Fitting a helical minibinder to a nucleoside phosphorylase domain

A surface that mixes nonpolar side chains, exposed backbone and charged groups poses a problem for any binder: it must bury the greasy parts without leaving the polar ones short of partners. The site on this nucleoside phosphorylase domain-containing protein from Actinomycetota was such a surface, with glycine-rich loops and strands lying beside a helix that carried arginines. The binder was a 74-residue minibinder of two helices joined by a loop.

Target sequence: MTRSDVFAPHPPAGSTGPVAVVVTALGVESRAVAEHFAPGRRPLHEADGTVYEIGTFDGDHGPWTVPLVEAGQGNTSAGIEVDRAVRVFGPDVVLFVGIAGGVKDVALGDVVAADSVYDYERGKDTEDGFVPRIKTKSSSHRLLQYARATARREQWQARVRPAPPEGTPPRSRVAPIAAGGKVVGHDRSRTAELLRAHCGDAVAVEMEGYGFLHGAYLNPRADALVVRGVSDLLDDKGEENDRAEQPRAARHAAAFAFELLDVLRSAGRRQ

Starting binder sequence: GDEERRRDQEALARLYRERMAASVHLMRLVGAGPRSSREELEAALERFDRLEDQFDRLKERIRRADEEAERRRQ

The predicted pose of the binder on its target:
């Protein structure tokens, strides 16, 4: 806490437009997000040891101030850093931008905006044995409406740099995803039944979305959305790692996220 | 030292990716519904559980090593 906290509850000095906090887990994701920042200085702000890079996105319908934080991997890190960022910046919007592994109904390079995120965290001991628990968090209803519009309009692909190869362009959709938290280990058969009964419609897997949404849920003033680019996360033999697919998927997720912010600006021009 | 820490961080990154791959495989079997056998699903759960345990153990080893190094500097 500082006596001259320029971020409470307002954006940094000299900024214009609304505030969108972007949270990432990996450096490749952070780099993809930062590619959308306007040229110029990107001040760093530190609070409680967390460093935020503050950029500006100059959309067609107006600017956004974008504090970027790389939260690190996992649901716990994502949740903690979201809660901190919301307190520091008072944002209108909080986005998680990252990559995910495709499960079904998606291709490499596609983007998923998560309508819900399943967490299959460790269960609870009972007198009859261990009972698995599956928990669900949803992205903001408001942001999901804009995500559906952004997907339908298919304009986000134009923000991808370098331009996607000619041929079938990457697609986007609003769909459920799974966050790869702990899985209950005592009764494999019962756990299998519960996963099949409750999580069968997930189109992708990642590691941070549930924690991110949970952290955002604790502060209802900010709308939250998880945006994921589909990458080939499988390393079949550890021989060949497709390094191009992770940066590409991250760039696609970022392009979708920033198109969504621009769409928000176009519709939110009430005065 | 620095080399040992770098090797541990590389191993942790590899285990993270293996956990993610195992999670994708598990969820593909879940999403297949009756097309996947219960035996396949149970095997995928077991593999994911083992990788989770390996990841947690390495992460804890790194945490303890970092605490020891910090204590030496003080």
């Amino acid at each position: 806490m500082t006596r001259s906290d320029v971020f409470a509850p307002h954006p940094p000095a000299g900024s214009t437009g609304p505030v969108a906090v972007v949270v990432t887990a990996l450096g490749v994701e952070s780099r993809a997000v930062a590619e959308h920042f306007a040229p110029g200085r990107r001040p760093l702000h530190e609070a409680d040891g967390t460093v935020y890079e503050i950029g500006t996105f100059d959309g067609d319908h107006g600017p956004w101030t974008v504090p970027l934080v790389e939260a690190g991997q996992g649901n716990t890190s994502a949740g903690i850093e979201v809660d901190r960022a919301v307190r520091v910046f008072g944002p209108d919007v909080v986005l998680f931008v990252g990559i995910a592994g495709g499960v079904k109904d998606v291709a490499l390079g596609d983007v998923v905006a998560a309508d819900s995120v399943y967490d299959y965290e460790r269960g609870k001991d009972t007198e009859d044995g261990f009972v698995p628990r599956i928990k669900t968090k949803s992205s903001s209803h408001r942001l999901l409406q804009y995500a559906r519009a952004t997907a339908r309009r298919e304009q986000w692909q134009a923000r991808v740099r370098p331009a996607p190869p000619e041929g079938t362009p990457p697609r986007s959709r609003v769909a459920p995803i799974a966050a790869g938290g702990k899985v209950v280990g005592h009764d494999r058969s019962r756990t299998a039944e519960l996963l099949r009964a409750h999580c069968g419609d997930a189109v992708a897997v990642e590691m941070e979305g549930y924690g991110f949404l949970h952290g955002a849920y604790l502060n209802p003033r900010a709308d939250a959305l998880v945006v994921r680019g589909v990458s080939d996360l499988l390393d079949d033999k550890g021989e060949e790692n497709d390094r191009a697919e992770q940066p590409r998927a991250a760039r696609h997720a970022a392009a979708f996220a920033f198109e969504l912010l621009d769409v928000l600006r176009s519709a939110g021009r009430r005065q | 030292g620095d080399e040992e820490r770098r090797r541990d961080q590389e191993a942790l990154a590899r285990l993270y990716r293996e956990r993610m791959a195992a999670s994708v495989h598990l969820m593909r079997l879940v999403g297949a519904g009756p097309r996947s056998s219960r035996e396949e699903l149970e095997a995928a759960l077991e593999r994911f559980d083992r990788l989770e345990d390996q990841f947690d153990r390495l992460k804890e080893r790194i945490r303890r090593a970092d605490e020891e190094a910090e204590r030496r500097r003080q």

Every structure here was computed, and every verdict on binding came from a prediction about the interface, not from a measurement. A script chose the replacements, all in the binder, and each trial was built on and compared with the best design so far.

Trial 1 made the replacement Arg19Thr in the first helix, and the modelled interaction got stronger. The arginine had only grazed the target's Gly180 and Met207, whereas threonine settled against Met207. The binder's Tyr16 also gained contact with the target's Leu26, although a few contacts elsewhere were lost. A compact, uncharged side chain may have fitted beside the methionine more easily than a long, charged one. Thr19 was carried forward.

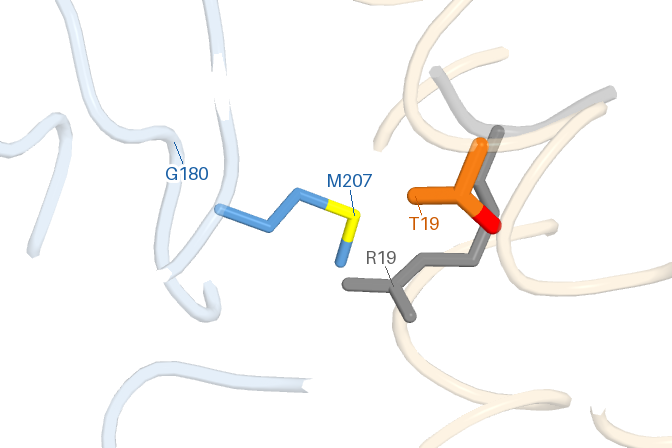
Arg19Thr beside the target's Gly180 and Met207, with the old side chain in gray, the new one in orange and target residues in blue. Dashes in these pictures mark polar contacts in a single prediction; the text follows the consensus of the predictions, so the two can differ.

In trial 2, Arg38Ser, early in the second helix, gave a poorer predicted binder. Arginine had formed a hydrogen bond with the target's Ser189, while the short serine merely brushed the target's Arg196. Losing a polar link without gaining another probably accounted for the decline, and Arg38 stayed.

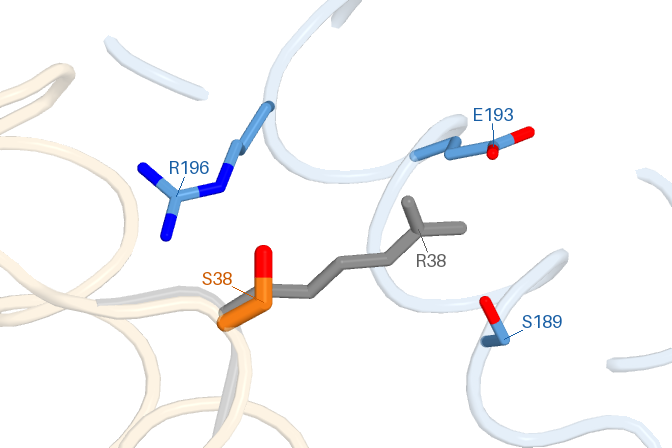
Arg38Ser with the target's Ser189, Glu193 and Arg196.

Trial 3 tested Leu41Lys, which was predicted to diminish binding sharply. Leucine had rested against Ala192 and Arg196 on the target's helix. The variant could not be placed reliably, so its contacts were unknown, but a positive charge would plausibly be unwelcome between a methyl group and an arginine. It was discarded.

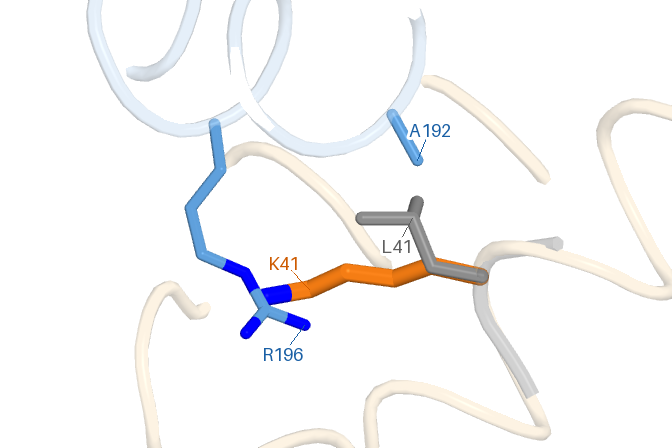
Leu41Lys, laid onto the earlier design's pose, near the target's Ala192 and Arg196.

Trial 4 combined Met20Leu, Gly33Asp and Phe48Tyr, and the modelled interaction became much weaker. The binder's Met20 had lain against the target's Glu206, Met207 and Leu233, Phe48 against Tyr120, Gly180 and Val183, and the loop residue Gly33 just within reach of Arg196. No dependable bound arrangement emerged. A branched leucine or an added hydroxyl might have crowded a snug surface, or the loop might have needed glycine's flexibility. The effects could not be separated, and none of these replacements was kept.

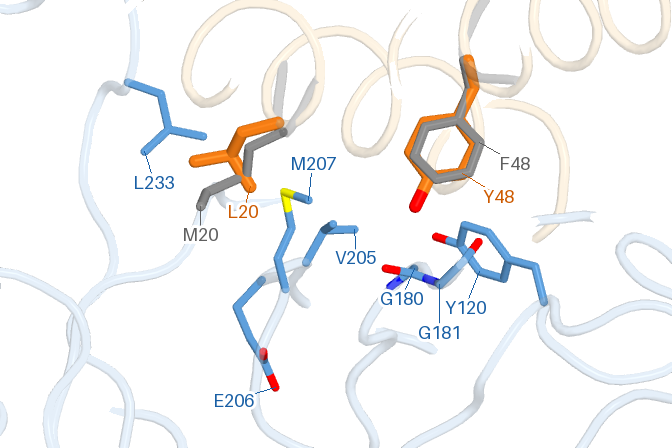
Phe48Tyr and Met20Leu, laid onto the earlier design's pose, among target residues including Tyr120, Gly180, Met207 and Leu233.

With Tyr16Phe, Val24Ala and Phe48Gln, trial 5 produced a far poorer predicted binder. Tyr16 had touched the target's Leu26, Gln73 and Met207 and hydrogen-bonded to Glu208, while Val24 had covered Gly101 and Val205. The replacements removed a hydroxyl, trimmed a nonpolar side chain and exchanged an aromatic ring for an amide. Any of these could have mattered, but the variant's position on the target was too uncertain to tell. All were dropped.

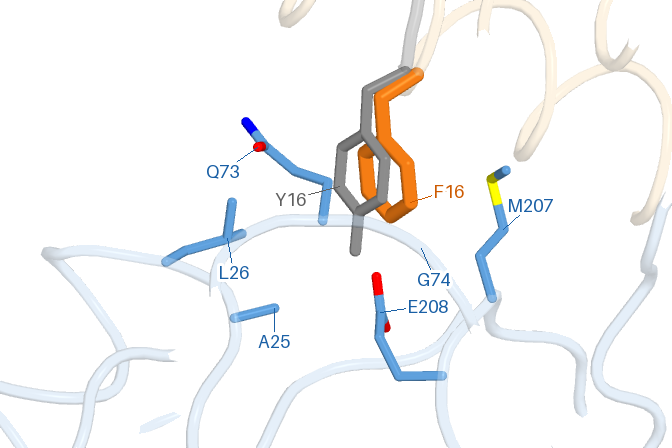
Tyr16Phe, laid onto the earlier design's pose, near target residues including Leu26, Gln73, Met207 and Glu208.

Trial 6 introduced Asp49Met in the second helix and was predicted to boost binding. Aspartate had touched the target's Val183 and formed a salt bridge with Arg188. Methionine gave up the bridge and lay against both residues. Much of an arginine side chain is hydrocarbon, so covering that portion and the valine may have been worth more than the charge pair. Met49 joined the best design so far.

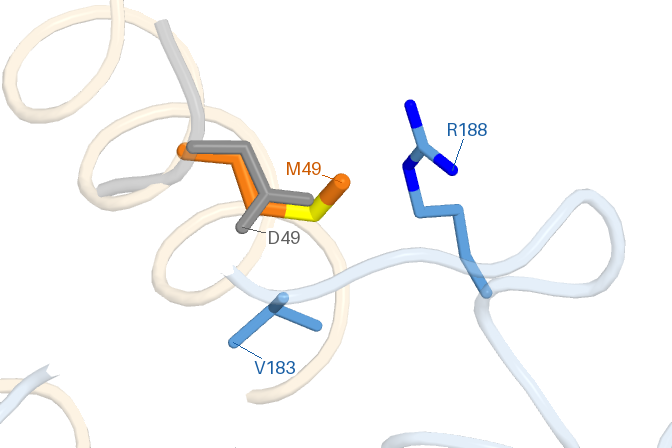
Asp49Met against the target's Val183 and Arg188.

In trial 7, Arg28Met and Arg38Lys together weakened the modelled interaction. Methionine retained contact with the target's Val103 and reached Leu234, but could not reproduce Arg28's hydrogen bond to the backbone of Gly102. Lysine kept the hydrogen bond to Ser189 but lacked the salt bridge to Glu193 that Arg38 made in the parent model. Either polar loss might have been responsible, and both arginines were retained.

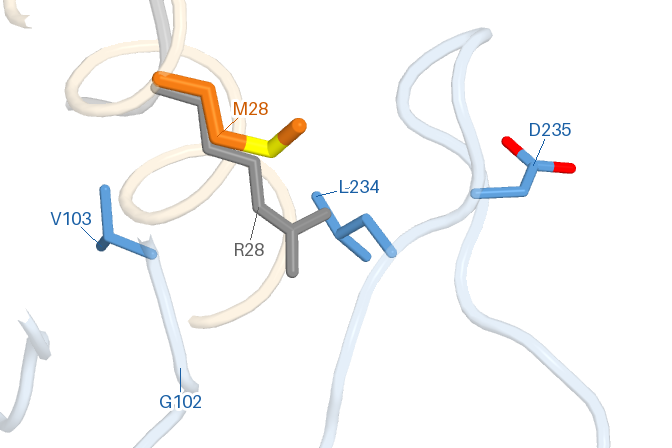
Arg28Met with the target's Gly102, Val103, Leu234 and Asp235.

Trial 8 reversed a charge with Glu70Arg, and predicted binding was essentially unchanged. Neither side chain, far along the second helix, made steady contact with the target. The binder's Ser23 and Asp56 lost polar links to the target's Tyr120 and Lys182, without evident cost. The replacement was not adopted from this trial.

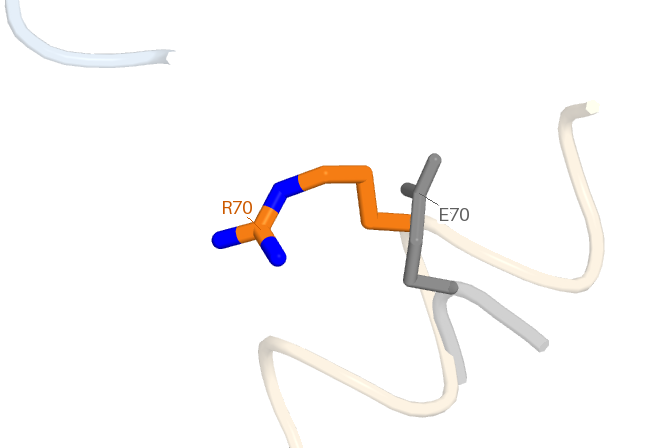
Glu70Arg, with no target residue close enough to be drawn.

Arg38Asn, in trial 9, left the modelled interaction about as strong as before. Asparagine gave up the links to the target's Ser189 and Glu193 and hydrogen-bonded to Arg196 instead, while the backbone of the binder's Ser36 lost its bond to that arginine. Unlike serine, asparagine had found another partner, which may have offset the losses. Arg38 remained.

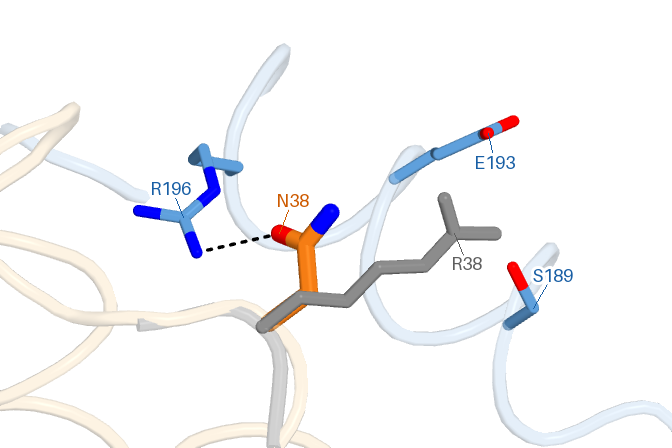
Arg38Asn with the target's Ser189, Glu193 and Arg196.

Trial 10 made the replacement Val30Trp and yielded a much poorer predicted binder. Valine had sat against the target's Leu195 and Cys199. Tryptophan extended to Ile134, His198 and Gly200 and made new hydrogen bonds with the target's backbone. Meanwhile, the binder's Met27 lost Cys199, and its Gly33 and Ser36 lost hydrogen bonds to Arg196. The bulky ring may have displaced its neighbors, so that more contacts did not mean a better fit. Val30 stayed.

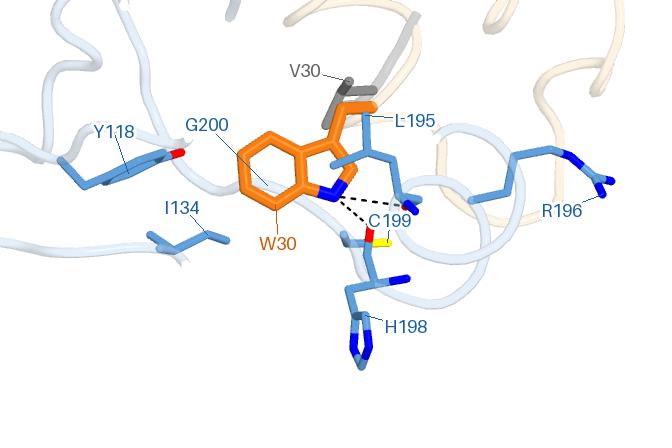
Val30Trp among target residues including Ile134, Leu195, His198, Cys199 and Gly200.

Trial 11 paired Tyr16Met with Arg17Gln, and the modelled interaction weakened greatly. Methionine still touched the target's Gln73 and Met207, but lost its Leu26 and Glu208, including the hydrogen bond. At position 17, both side chains only skimmed the target's Gln246. The missing tyrosine was therefore the likelier cause, though it was not tested alone. Neither replacement was kept.

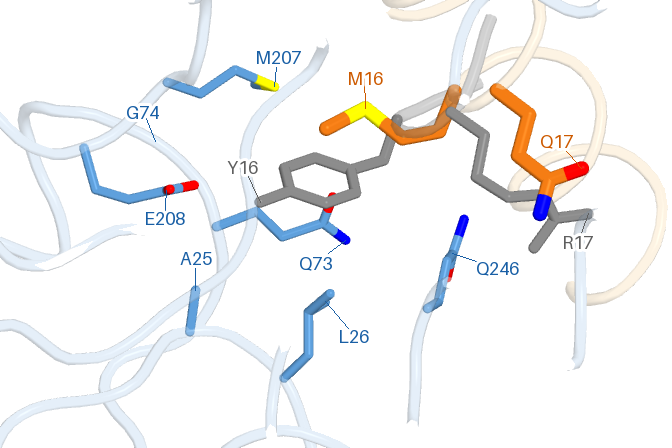
Tyr16Met and Arg17Gln near target residues including Leu26, Gln73, Met207, Glu208 and Gln246.

In trial 12, Leu26Trp, Leu45Arg and Glu46Tyr were predicted to diminish binding severely. The binder's Leu26 had met the target's Leu195, Leu45 had lain along Arg188 and Thr191, and Glu46 had formed a salt bridge with Arg188. The variant had no trustworthy placement. Added bulk, a positive charge facing Arg188 and the removal of an acidic partner were all possible explanations, and the set was discarded.

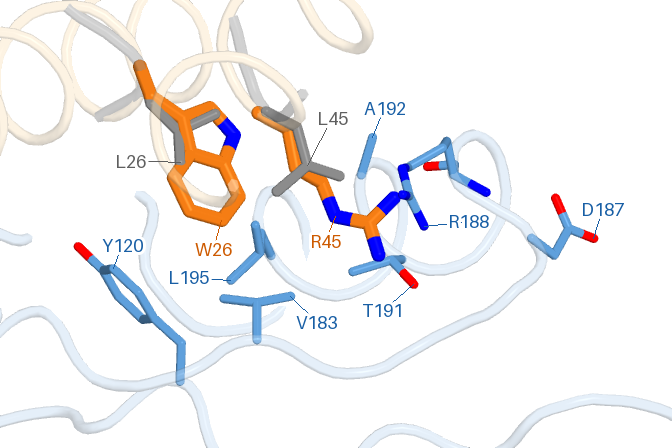
Leu45Arg and Leu26Trp, laid onto the earlier design's pose, near target residues including Arg188, Thr191 and Leu195.

Trial 13 tried Lys59Tyr, which made the modelled interaction weaker. Lysine had hydrogen-bonded to the target's Ser77 and to the backbone of Gln73. Tyrosine kept only the bond to Ser77, and a new salt bridge between the binder's Arg17 and the target's Glu240 did not compensate. This suggested that the backbone bond was valuable. Tyrosine was not adopted.

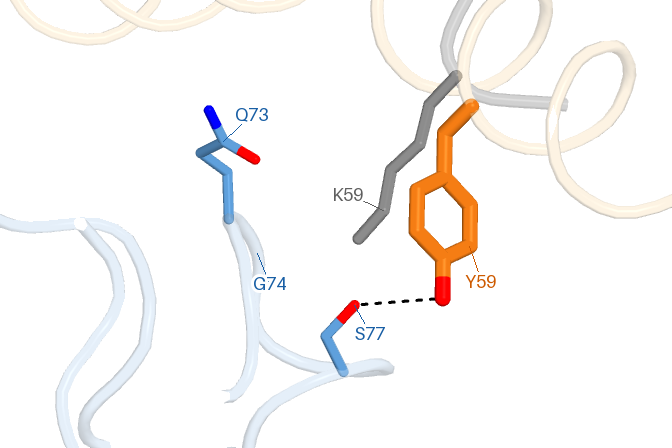
Lys59Tyr beside the target's Gln73, Gly74 and Ser77.

Leu41Val and Lys59Asn, made together in trial 14, gave a better predicted binder. Valine touched the target's Ala192 and Arg196, where leucine in the parent model had touched only Ala192. Asparagine released Ser77 but held the backbone of Gln73, the opposite of tyrosine's pattern. The binder's Leu26 and Phe55 also gained contact with the target's Tyr120 and Gly74, respectively, while Asp56 lost its salt bridge to Lys182. The shorter side chains may have let the helices seat better, but neither could be credited alone. Both were carried forward.

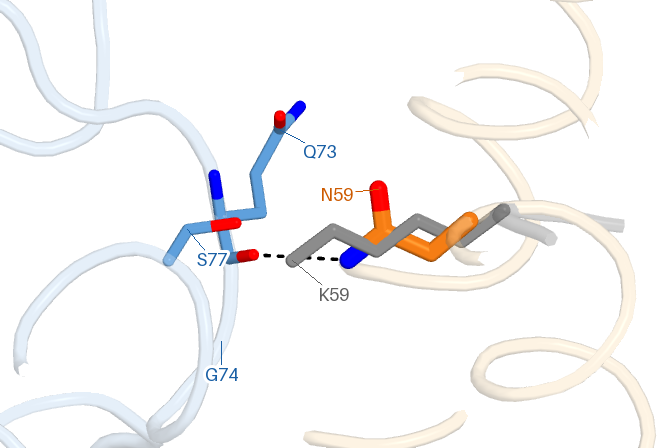
Lys59Asn beside the target's Gln73, Gly74 and Ser77.

Trial 15 brought together Glu52Tyr, Asp56Glu and Glu70Arg, which were predicted to boost binding. Tyr52 gave up glutamate's hydrogen bond to the backbone of the target's Lys182, kept contact with that residue and Gly181, and reached Met207. Glu56, longer than aspartate by a methylene group, restored the salt bridge to Lys182. Arg70 only brushed the target's Gly49 and had made little difference alone, so the gain probably came from position 52, position 56 or both. All three entered the best design so far.

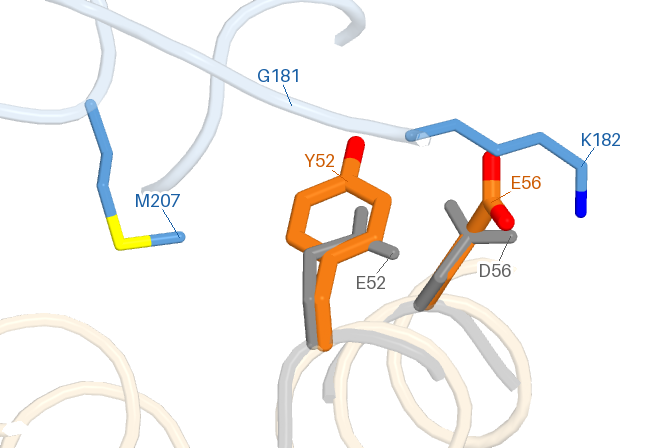
Glu52Tyr and Asp56Glu with the target's Gly181, Lys182 and Met207.

Trial 16 combined Gly31Lys, Gly33Asn and Leu45Ile, and the result was a far poorer predicted binder. Lys31 lay against the target's Lys104, and Asn33 hydrogen-bonded to Arg196, as the glycine's backbone had done. Ile45 kept leucine's partners and added the target's Leu195, while the binder's Leu26, Met27 and Val41 lost some contacts. These changes did not readily explain so large a decline. Repulsion between the lysines or strain from replacing glycines at the turn might have contributed. None of the replacements was kept.

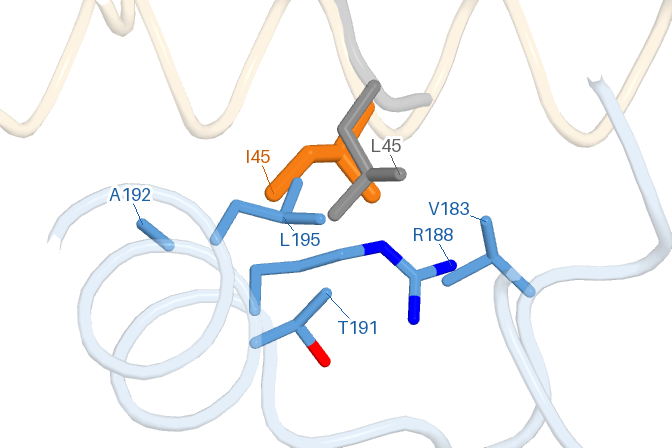
Leu45Ile with the target's Val183, Arg188, Thr191, Ala192 and Leu195.

In trial 17, Thr19Arg restored the starting residue, and the modelled interaction got much weaker. Arginine touched the target's Met207, as threonine had, so that contact did not explain the difference. Along the same helix, however, the binder's Tyr16, Val24 and Leu26 lost packing with the target's Glu208, Val205 and Tyr120, respectively, despite gains on the second helix. As in trial 1, the smaller residue seemed to let the first helix fit better, and Thr19 stayed.

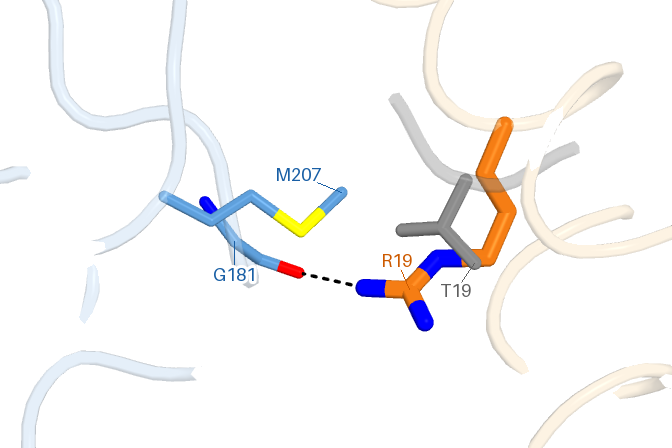
Thr19Arg beside the target's Gly181 and Met207.

The best design overall was that of trial 15, carrying Arg19Thr, Leu41Val, Asp49Met, Glu52Tyr, Asp56Glu, Lys59Asn and Glu70Arg. It was a far better predicted binder than the starting design, and its interface was modelled with confidence.

Final binder sequence: GDEERRRDQEALARLYRETMAASVHLMRLVGAGPRSSREEVEAALERFMRLYDQFERLNERIRRADEEARRRRQ

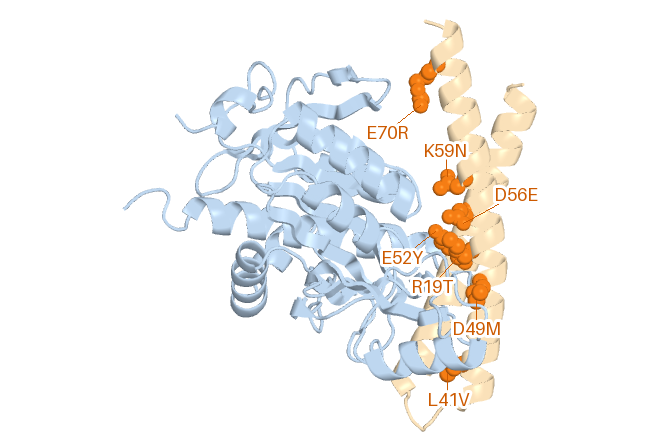
The whole final complex, with the target in pale blue, the binder in pale orange and side chains that differ from the start as orange spheres.

On the binder's first helix, the predictions favored tyrosine at position 16 to hydrogen-bond with the target's Glu208, and compact threonine at 19 beside Met207. The binder's Met20, Val24, Leu26, Met27 and Val30 supplied the nonpolar face, while Ser23 bonded to the target's Tyr120 and Arg28 to the backbone of Gly102. In the binder's loop, the backbones of Gly33 and Ser36 held the target's Arg196.

On the second helix, the predictions favored aliphatic side chains at 41, 45 and 49 along the target's Val183 and its Arg188 to Arg196 stretch. They also favored aromatic rings at 48, 52 and 55 over the region of the target's Tyr120, Gly181 and Met207, glutamate at 56 for Lys182, and a donor at 59 for the backbone of Gln73. Position 38 accepted arginine or asparagine, and position 70 mattered little.

Several of these preferences rested only on modelled contacts or on grouped replacements, including the case for keeping the glycines at the turn. The clearest things to avoid, each predicted to diminish binding on its own, were arginine at 19, tryptophan at 30, serine at 38, lysine at 41 and tyrosine at 59.